# Minibinder design against flavodoxin

The target is a flavodoxin from Desulfovibrionaceae.

Target sequence: MSTKTFASANTTPKSLIVYFSHSGNTKKIAQFIQETLNCDSFEVKPAKPYPTDYDTLVNLAREEKNNHFRPELAGTIPNTGNYQTIFVGYPSWWGTMPMPLFTFFEQINCSGKTIVPFTTHEGSRFGQSLRDLQTLCPDAVLLDGFETRGSRSANAKQDVQTWLKTINIAQ

Starting binder sequence: DELARLSEERIEEVFDFVESFVREVYGDELRLEELFSPEFRRRARGYAEPTGADPQLIALFFLLMAYTPRGRRFAERLRRRYRR

The predicted pose of the binder on its target:
Amino acid sequence: MSTKTFASANTTPKSLIVYFSHSGNTKKIAQFIQETLNCDSFEVKPAKPYPTDYDTLVNLAREEKNNHFRPELAGTIPNTGNYQTIFVGYPSWWGTMPMPLFTFFEQINCSGKTIVPFTTHEGSRFGQSLRDLQTLCPDAVLLDGFETRGSRSANAKQDVQTWLKTINIAQ
Amino acid sequence: DELARLSEERIEEVFDFVESFVREVYGDELRLEELFSPEFRRRARGYAEPTGADPQLIALFFLLMAYTPRGRRFAERLRRRYRR
Repeated sequence: MSTKTFASANTTPKSLIVYFSHSGNTKKIAQFIQETLNCDSFEVKPAKPYPTDYDTLVNLAREEKNNHFRPELAGTIPNTGNYQTIFVGYPSWWGTMPMPLFTFFEQINCSGKTIVPFTTHEGSRFGQSLRDLQTLCPDAVLLDGFETRGSRSANAKQDVQTWLKTINIAQ
Repeated sequence: DELARLSEERIEEVFDFVESFVREVYGDELRLEELFSPEFRRRARGYAEPTGADPQLIALFFLLMAYTPRGRRFAERLRRRYRR
């Protein structure tokens, strides 16, 4: 008698897109990945929204980074145990990920997972974020990420598709 | 002189930066008089620094707007989109 487990039938790697987006640029890249891979997504939001005043926001972001602050998250973090690959998306703030993503990764088990970063920026590219991701997930495999400038994000669909083929994720 | 030496890629970089800055910092609330205010320049710097943009892009935008038809056309497109 053959016994099939759903784990065997579902050994095709599952991906989860985890992202924080303040102005929507990172969200557009996340949408292109989701459309290409037809995978699940989760938007990280702090429980206390960031201020709308930009001068206040940018100073708060700097303080959060420098003090290693971990904002509480809104909603329930999904169970990540069934995902082999996590795409992690963020705007570059002060050369790294915004602090809500640090909160997210400290609350999950990313050991043995593949981590695929994507970032929107105006010149910093990944900055220190790749080092920060590897520190948060020391046993994870970090793949080549995607970076683009914020104004280019709406027109990046083909570049995202090409990138996904390069890292051998697209089917 | 500096304007005469700008590559097409550099000019597009300036315009792309300003579009991102305006959308991120002002959203749909940009008013015409704000384009010429000292606060606009200060906020552009405040956007450039945390996102890694070259701060020279801000100065180049104002030069392009003041001295070139292409810069003036770009500024007019911003005004039409945000019209306040």

All structures and binding effects described here are computed, and however plausible they look, none has been measured.

## The loop beside target Glu122

The first mutant carries Ala53→Gly, which is predicted to be harmless but no improvement. Binder Ala53 sits in the loop after helix 3 and rests against target Glu122, whereas glycine only grazes Glu122 and Gly123. The methyl group therefore seems to contribute little. The starting sequence remains the working design.

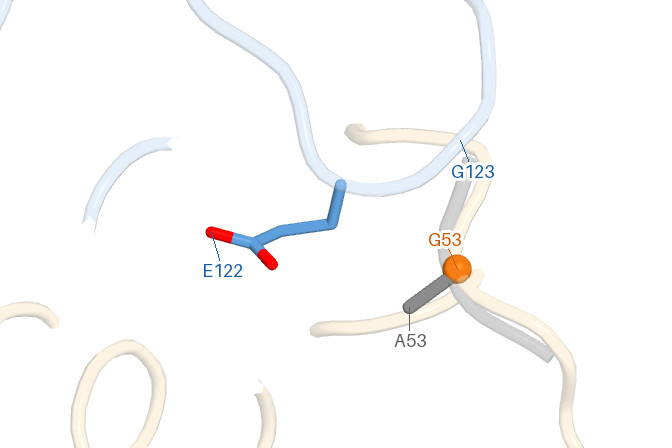
Ala53→Gly beside target Glu122 and Gly123, with the old side chain in gray, the new one in orange and target residues in blue. Throughout, dashed lines are the polar contacts of just the one model drawn; the description keeps to bonds found in a majority of the models.

With Ala53→Ser, computed binding goes down sharply. Alanine's contact with target Glu122 has no counterpart to inspect, because the mutant cannot be placed reliably on the target. Since glycine is tolerated, the site may lack room for anything larger than a methyl, or may suit a hydroxyl poorly. Alanine stays.

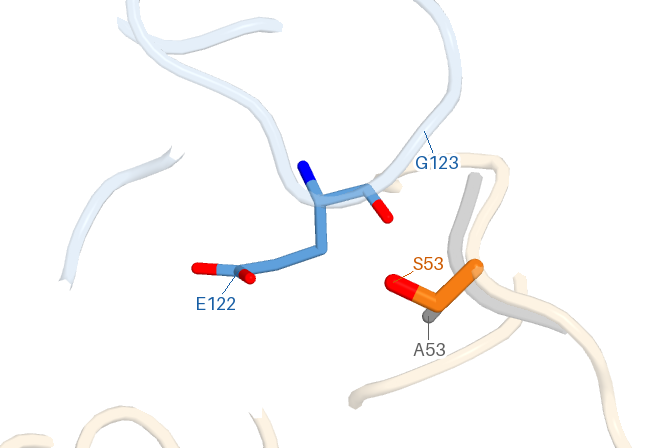
Ala53→Ser near target Glu122 and Gly123, with the mutant overlaid on the working design's pose.

## Along helix 1

Predicted affinity falls steeply with Val25→Tyr. Binder Val25, on helix 1, lies against the ring of target Tyr54, a natural partner for a compact hydrophobic group. The tyrosine mutant has no dependable bound arrangement. A bulky ring may not fit the space valine occupies, though no contact confirms this, and the swap is dropped.

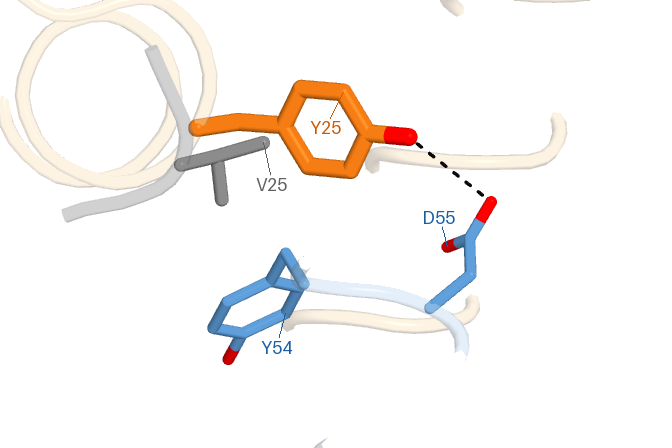
Val25→Tyr shown with target Tyr54 and Asp55.

Glu12→Ala makes computed binding go up. Neither the glutamate nor the alanine at this helix 1 position touches the target consistently, so the contacts do not explain the gain. Alanine favors helices, and removing a charge from an acidic stretch of the binder could also steady it, but both ideas are conjecture. This mutant becomes the working design.

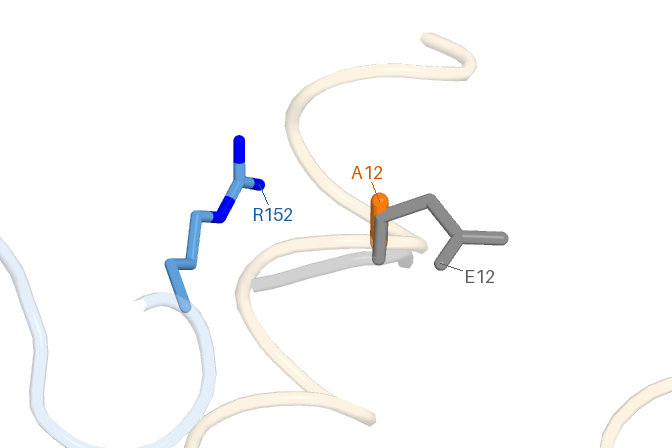
Glu12→Ala shown with target Arg152.

Val25→Ala is predicted to be very harmful. Where valine leans on target Tyr54, alanine offers only a methyl group, and the model finds no convincing pose. Both enlarging and trimming this side chain have now been costly, which suggests that valine's particular shape matters. The working design keeps it.

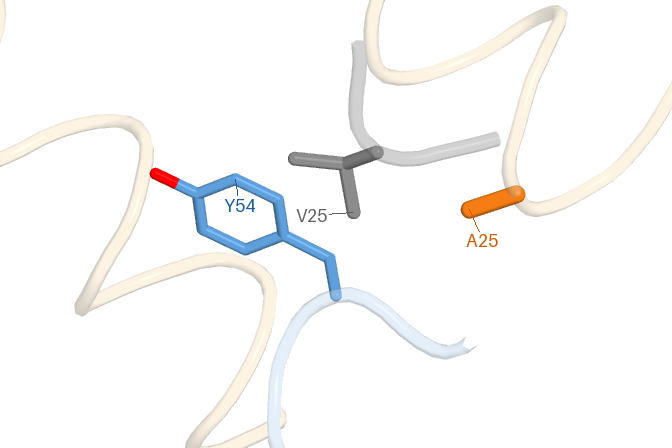
Val25→Ala near target Tyr54, superimposed on the pose of the working design.

## Helix 3 and the target's aromatic residues

Predicted affinity rises with Pro50→Met. The binder's proline, in helix 3, touches target Val58 and Trp94 and shares a backbone hydrogen bond with Trp94. Methionine keeps all of this and also reaches target Tyr54, Leu57 and Trp93. Its long, flexible, nonpolar side chain can mold itself to these aromatic and aliphatic residues, and the extra buried surface probably accounts for much of the gain.

Elsewhere, binder Phe17 settles against target Glu122, and binder Glu24 gains contact with target Tyr54 while losing a hydrogen bond to target Asn25. Binder Glu39 also no longer sits close to the like charge of target Asp55. Met50 joins Ala12 in the working design.

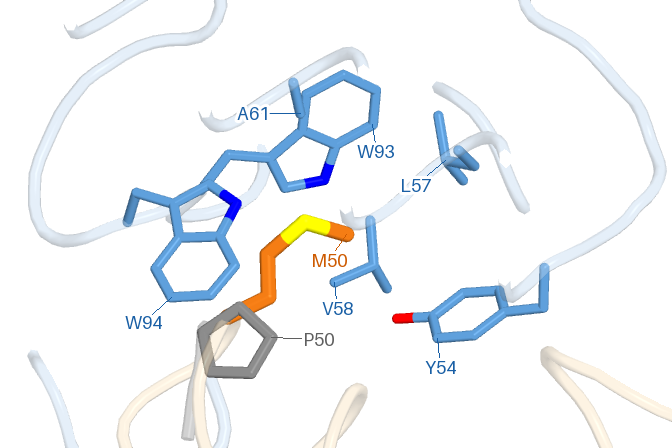
Pro50→Met among target Tyr54, Leu57, Val58, Ala61, Trp93 and Trp94.

Computed binding goes down with Tyr47→Val. Binder Tyr47 spans target Tyr54 and Glu122 from helix 3 and hydrogen bonds to the glutamate, while the shorter valine reaches only Tyr54. Binder Ser20 also loses its hydrogen bonds to target Glu122 and the Ser151 backbone, and binder Met50 slips off Tyr54. Binder Glu24 picks up contact with target Ser23 and a hydrogen bond to target Asn25, apparently too little to compensate. The tyrosine may help hold neighboring contacts in place, and it is retained.

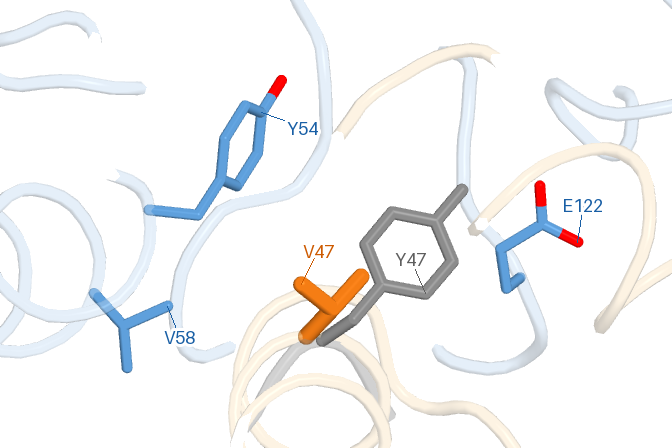
Tyr47→Val with target Tyr54, Val58 and Glu122.

## Charged and polar contacts

Glu13→Tyr leaves predicted affinity about where it was. On helix 1, binder Glu13 forms a salt bridge with target Arg149. Tyrosine instead lies against that arginine and hydrogen bonds to the backbone of target Glu122, while binder Glu24 gains contact with target Ser23. Arginine pairs readily with either a carboxylate or an aromatic ring, so this looks like an even trade. The working design is unchanged.

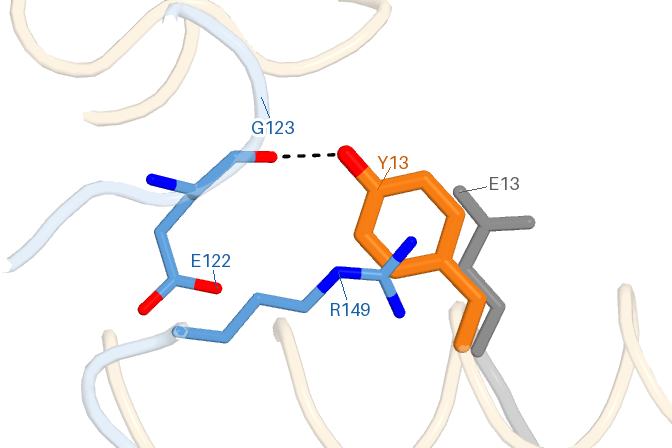
Glu13→Tyr alongside target Glu122, Gly123 and Arg149.

Arg43→Glu sends computed binding far down. Binder Arg43 extends from helix 3 to form salt bridges with target Asp53 and Asp55, and also rests against Asp55. The mutant yields no trustworthy complex. Reversing the charge would remove that attraction and face the aspartates with another acid, a likely cause of the loss. The swap is discarded.

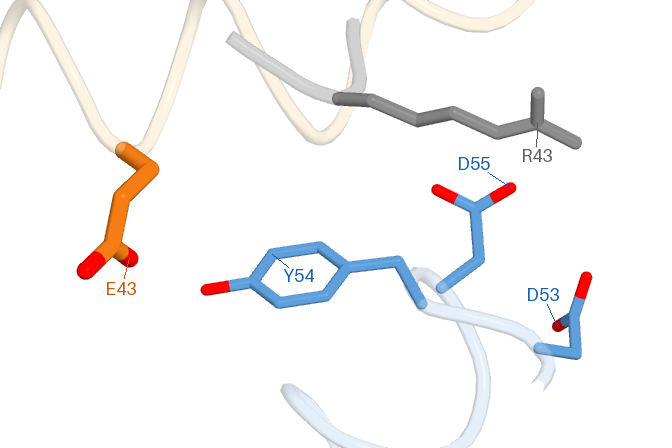
Arg43→Glu near target Asp53, Tyr54 and Asp55, with the mutant placed in the working design's pose.

The swap Tyr47→His is predicted to be harmless, with no clear benefit. Histidine gives up tyrosine's packing and hydrogen bond with target Glu122, but stays against target Tyr54 and forms a hydrogen bond to it. Binder Glu24 trades its packing on Tyr54 for target Ser23, and binder Met50 loses touch with target Tyr54 and Leu57.

Histidine and valine both abandon Glu122, so that loss alone cannot explain valine's poorer result. Unlike valine, histidine offers a flat ring capable of hydrogen bonding and leaves the bonds of binder Ser20 intact, either of which may make the difference. Tyr47 stays in the working design.

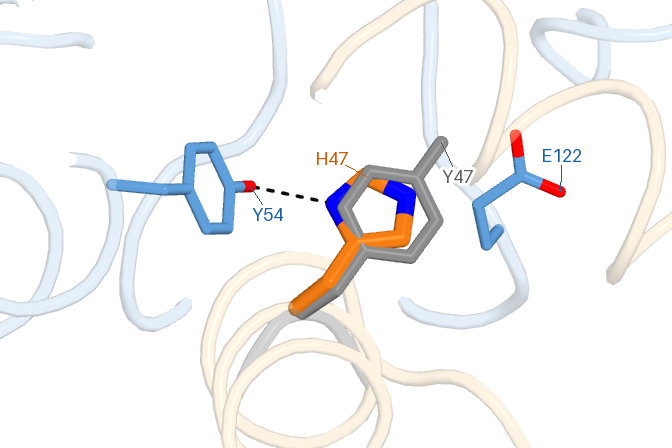
Tyr47→His shown with target Tyr54 and Glu122.

Computed binding hardly moves with Glu13→Asp. Aspartate keeps the negative charge but is a methylene shorter, and the salt bridge to target Arg149 disappears with no steady contact in its place. Taken with the tyrosine mutant, this suggests the bridge is dispensable, as ion pairs often are when water competes for them. Glutamate is left in place.

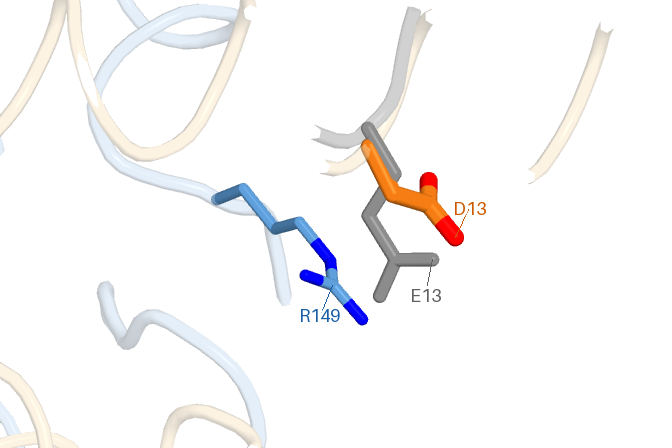
Glu13→Asp shown with target Arg149.

## Around target Tyr54 and Trp94

With Met50→Ala, predicted affinity falls. Alanine preserves the backbone hydrogen bond to target Trp94 and still touches that residue, but cannot reach target Tyr54, Leu57, Val58 or Trp93. Because the backbone bond is present with proline, methionine and alanine alike, methionine's advantage most likely comes from filling this hydrophobic patch. Met50 is kept.

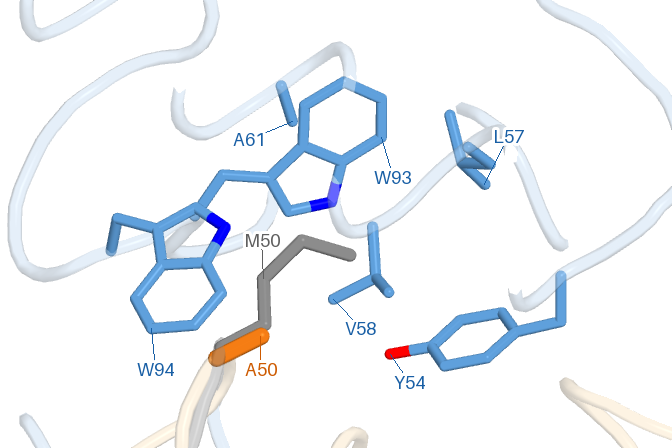
Met50→Ala amid target Tyr54, Leu57, Val58, Ala61, Trp93 and Trp94.

Val25→Ser is predicted to be harmful. Serine still touches target Tyr54, and binder Glu24 gains contact with target Ser23, but a small polar group is probably a poorer partner for the ring than valine's branched hydrocarbon. The loss is milder than with tyrosine or alanine. The contacts do not show why serine fares better than alanine, and size alone cannot account for it. Valine remains.

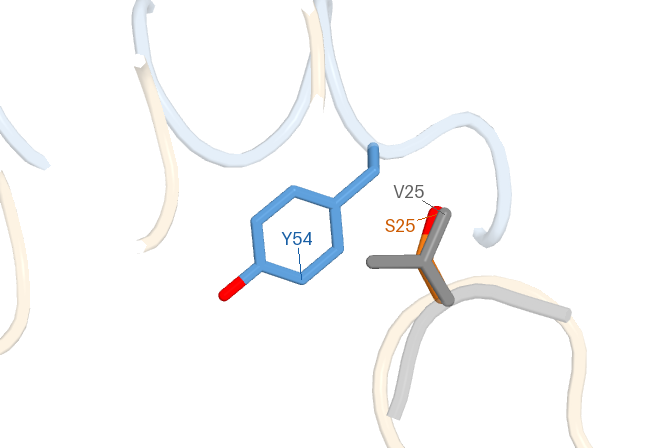
Val25→Ser next to target Tyr54.

Glu49→Leu makes no real difference to computed binding. Glutamate and leucine at this helix 3 position both lie against target Trp94. The nonpolar stem of glutamate may already supply what the tryptophan needs, leaving little for a more hydrophobic residue to add. The swap is not carried forward.

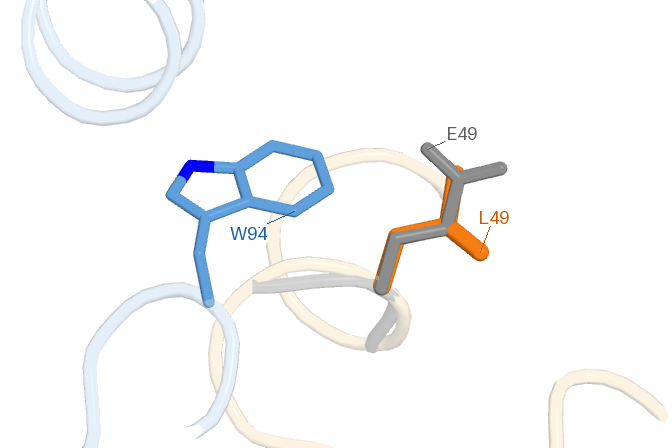
Glu49→Leu against target Trp94.

## Hydrogen bonds and salt bridges from helix 3

Thr51→Val brings a large fall in predicted affinity. The backbone of binder Thr51 hydrogen bonds to the backbones of target Glu122, Gly123 and Ser124, and to the Ser124 side chain, while the residue also packs against Glu122. Valine keeps only the packing and backbone bond with Glu122. Binder Phe17 loses contact with that glutamate, binder Tyr47 loses its hydrogen bond to it, and binder Ser20 lets go of the target Ser151 backbone.

Valine is nearly threonine's shape, with a methyl in place of the hydroxyl. The bonds lost at this position belong to the binder's backbone, so the hydroxyl's role is presumably indirect, perhaps setting the local conformation that presents them to the target loop. Threonine is retained.

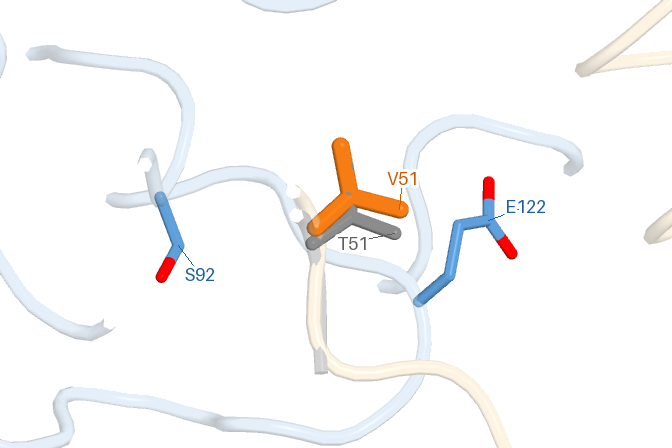
Thr51→Val with target Ser92 and Glu122.

Arg43→Phe is predicted to be highly harmful. Phenylalanine cannot replace arginine's salt bridges to target Asp53 and Asp55, and no reliable pose emerges. A neutral ring fares very badly here, just as an acid does, so repulsion need not be the whole explanation for the glutamate result. The positive charge itself appears to be needed, and arginine stays.

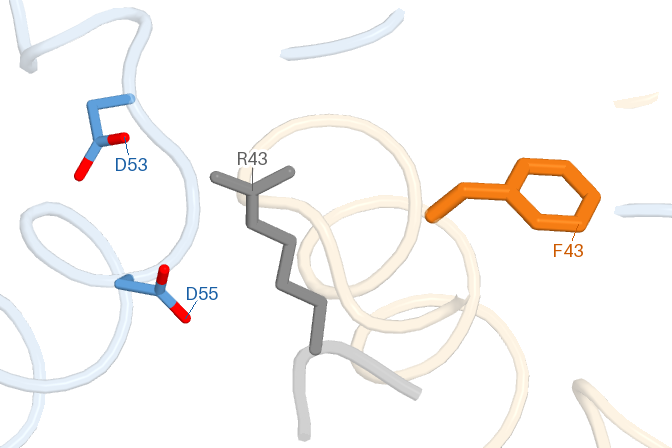
Arg43→Phe near target Asp53 and Asp55, overlaid on the working design's pose.

## What the target favors

The best design overall carries Glu12→Ala + Pro50→Met. Its predicted affinity is far above that of the starting binder, and its interface is modelled with confidence.

Final binder sequence: DELARLSEERIAEVFDFVESFVREVYGDELRLEELFSPEFRRRARGYAEMTGADPQLIALFFLLMAYTPRGRRFAERLRRRYRR

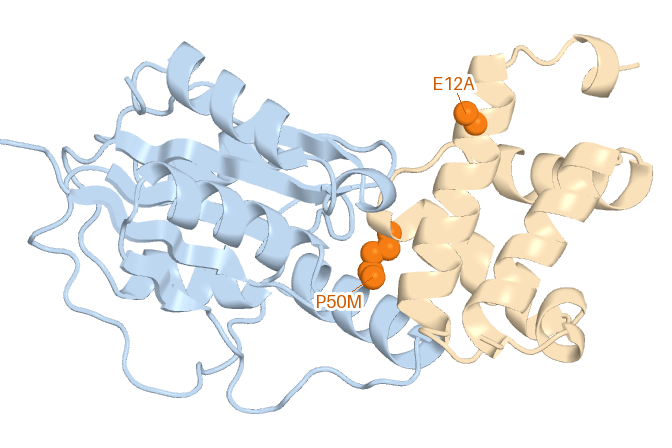
The whole final complex, with the target in pale blue, the binder in pale orange and the side chains that differ from the start as orange spheres.

The predictions favor a long, flexible hydrophobic side chain at binder position 50, with methionine filling the patch of target Tyr54, Leu57, Val58, Trp93 and Trp94. Next to it, they favor threonine at 51, whose backbone bonds to the target loop from Glu122 to Ser124, and arginine at 43 to meet target Asp53 and Asp55. Target Tyr54 is best served by valine at binder position 25 and a polar aromatic ring, tyrosine or histidine, at 47. Alanine is preferred to glutamate at binder position 12, for reasons the contacts leave open.

There is latitude at binder position 13, which accepts glutamate, aspartate or tyrosine, and at 49, which accepts glutamate or leucine. Position 53 does best kept as small as alanine or glycine. The changes the predictions argue against are removing the positive charge at 43, replacing the hydroxyl at 51 with a methyl, shortening 50 to alanine or 47 to valine, placing serine at 53, and exchanging Val25 for tyrosine, alanine or serine.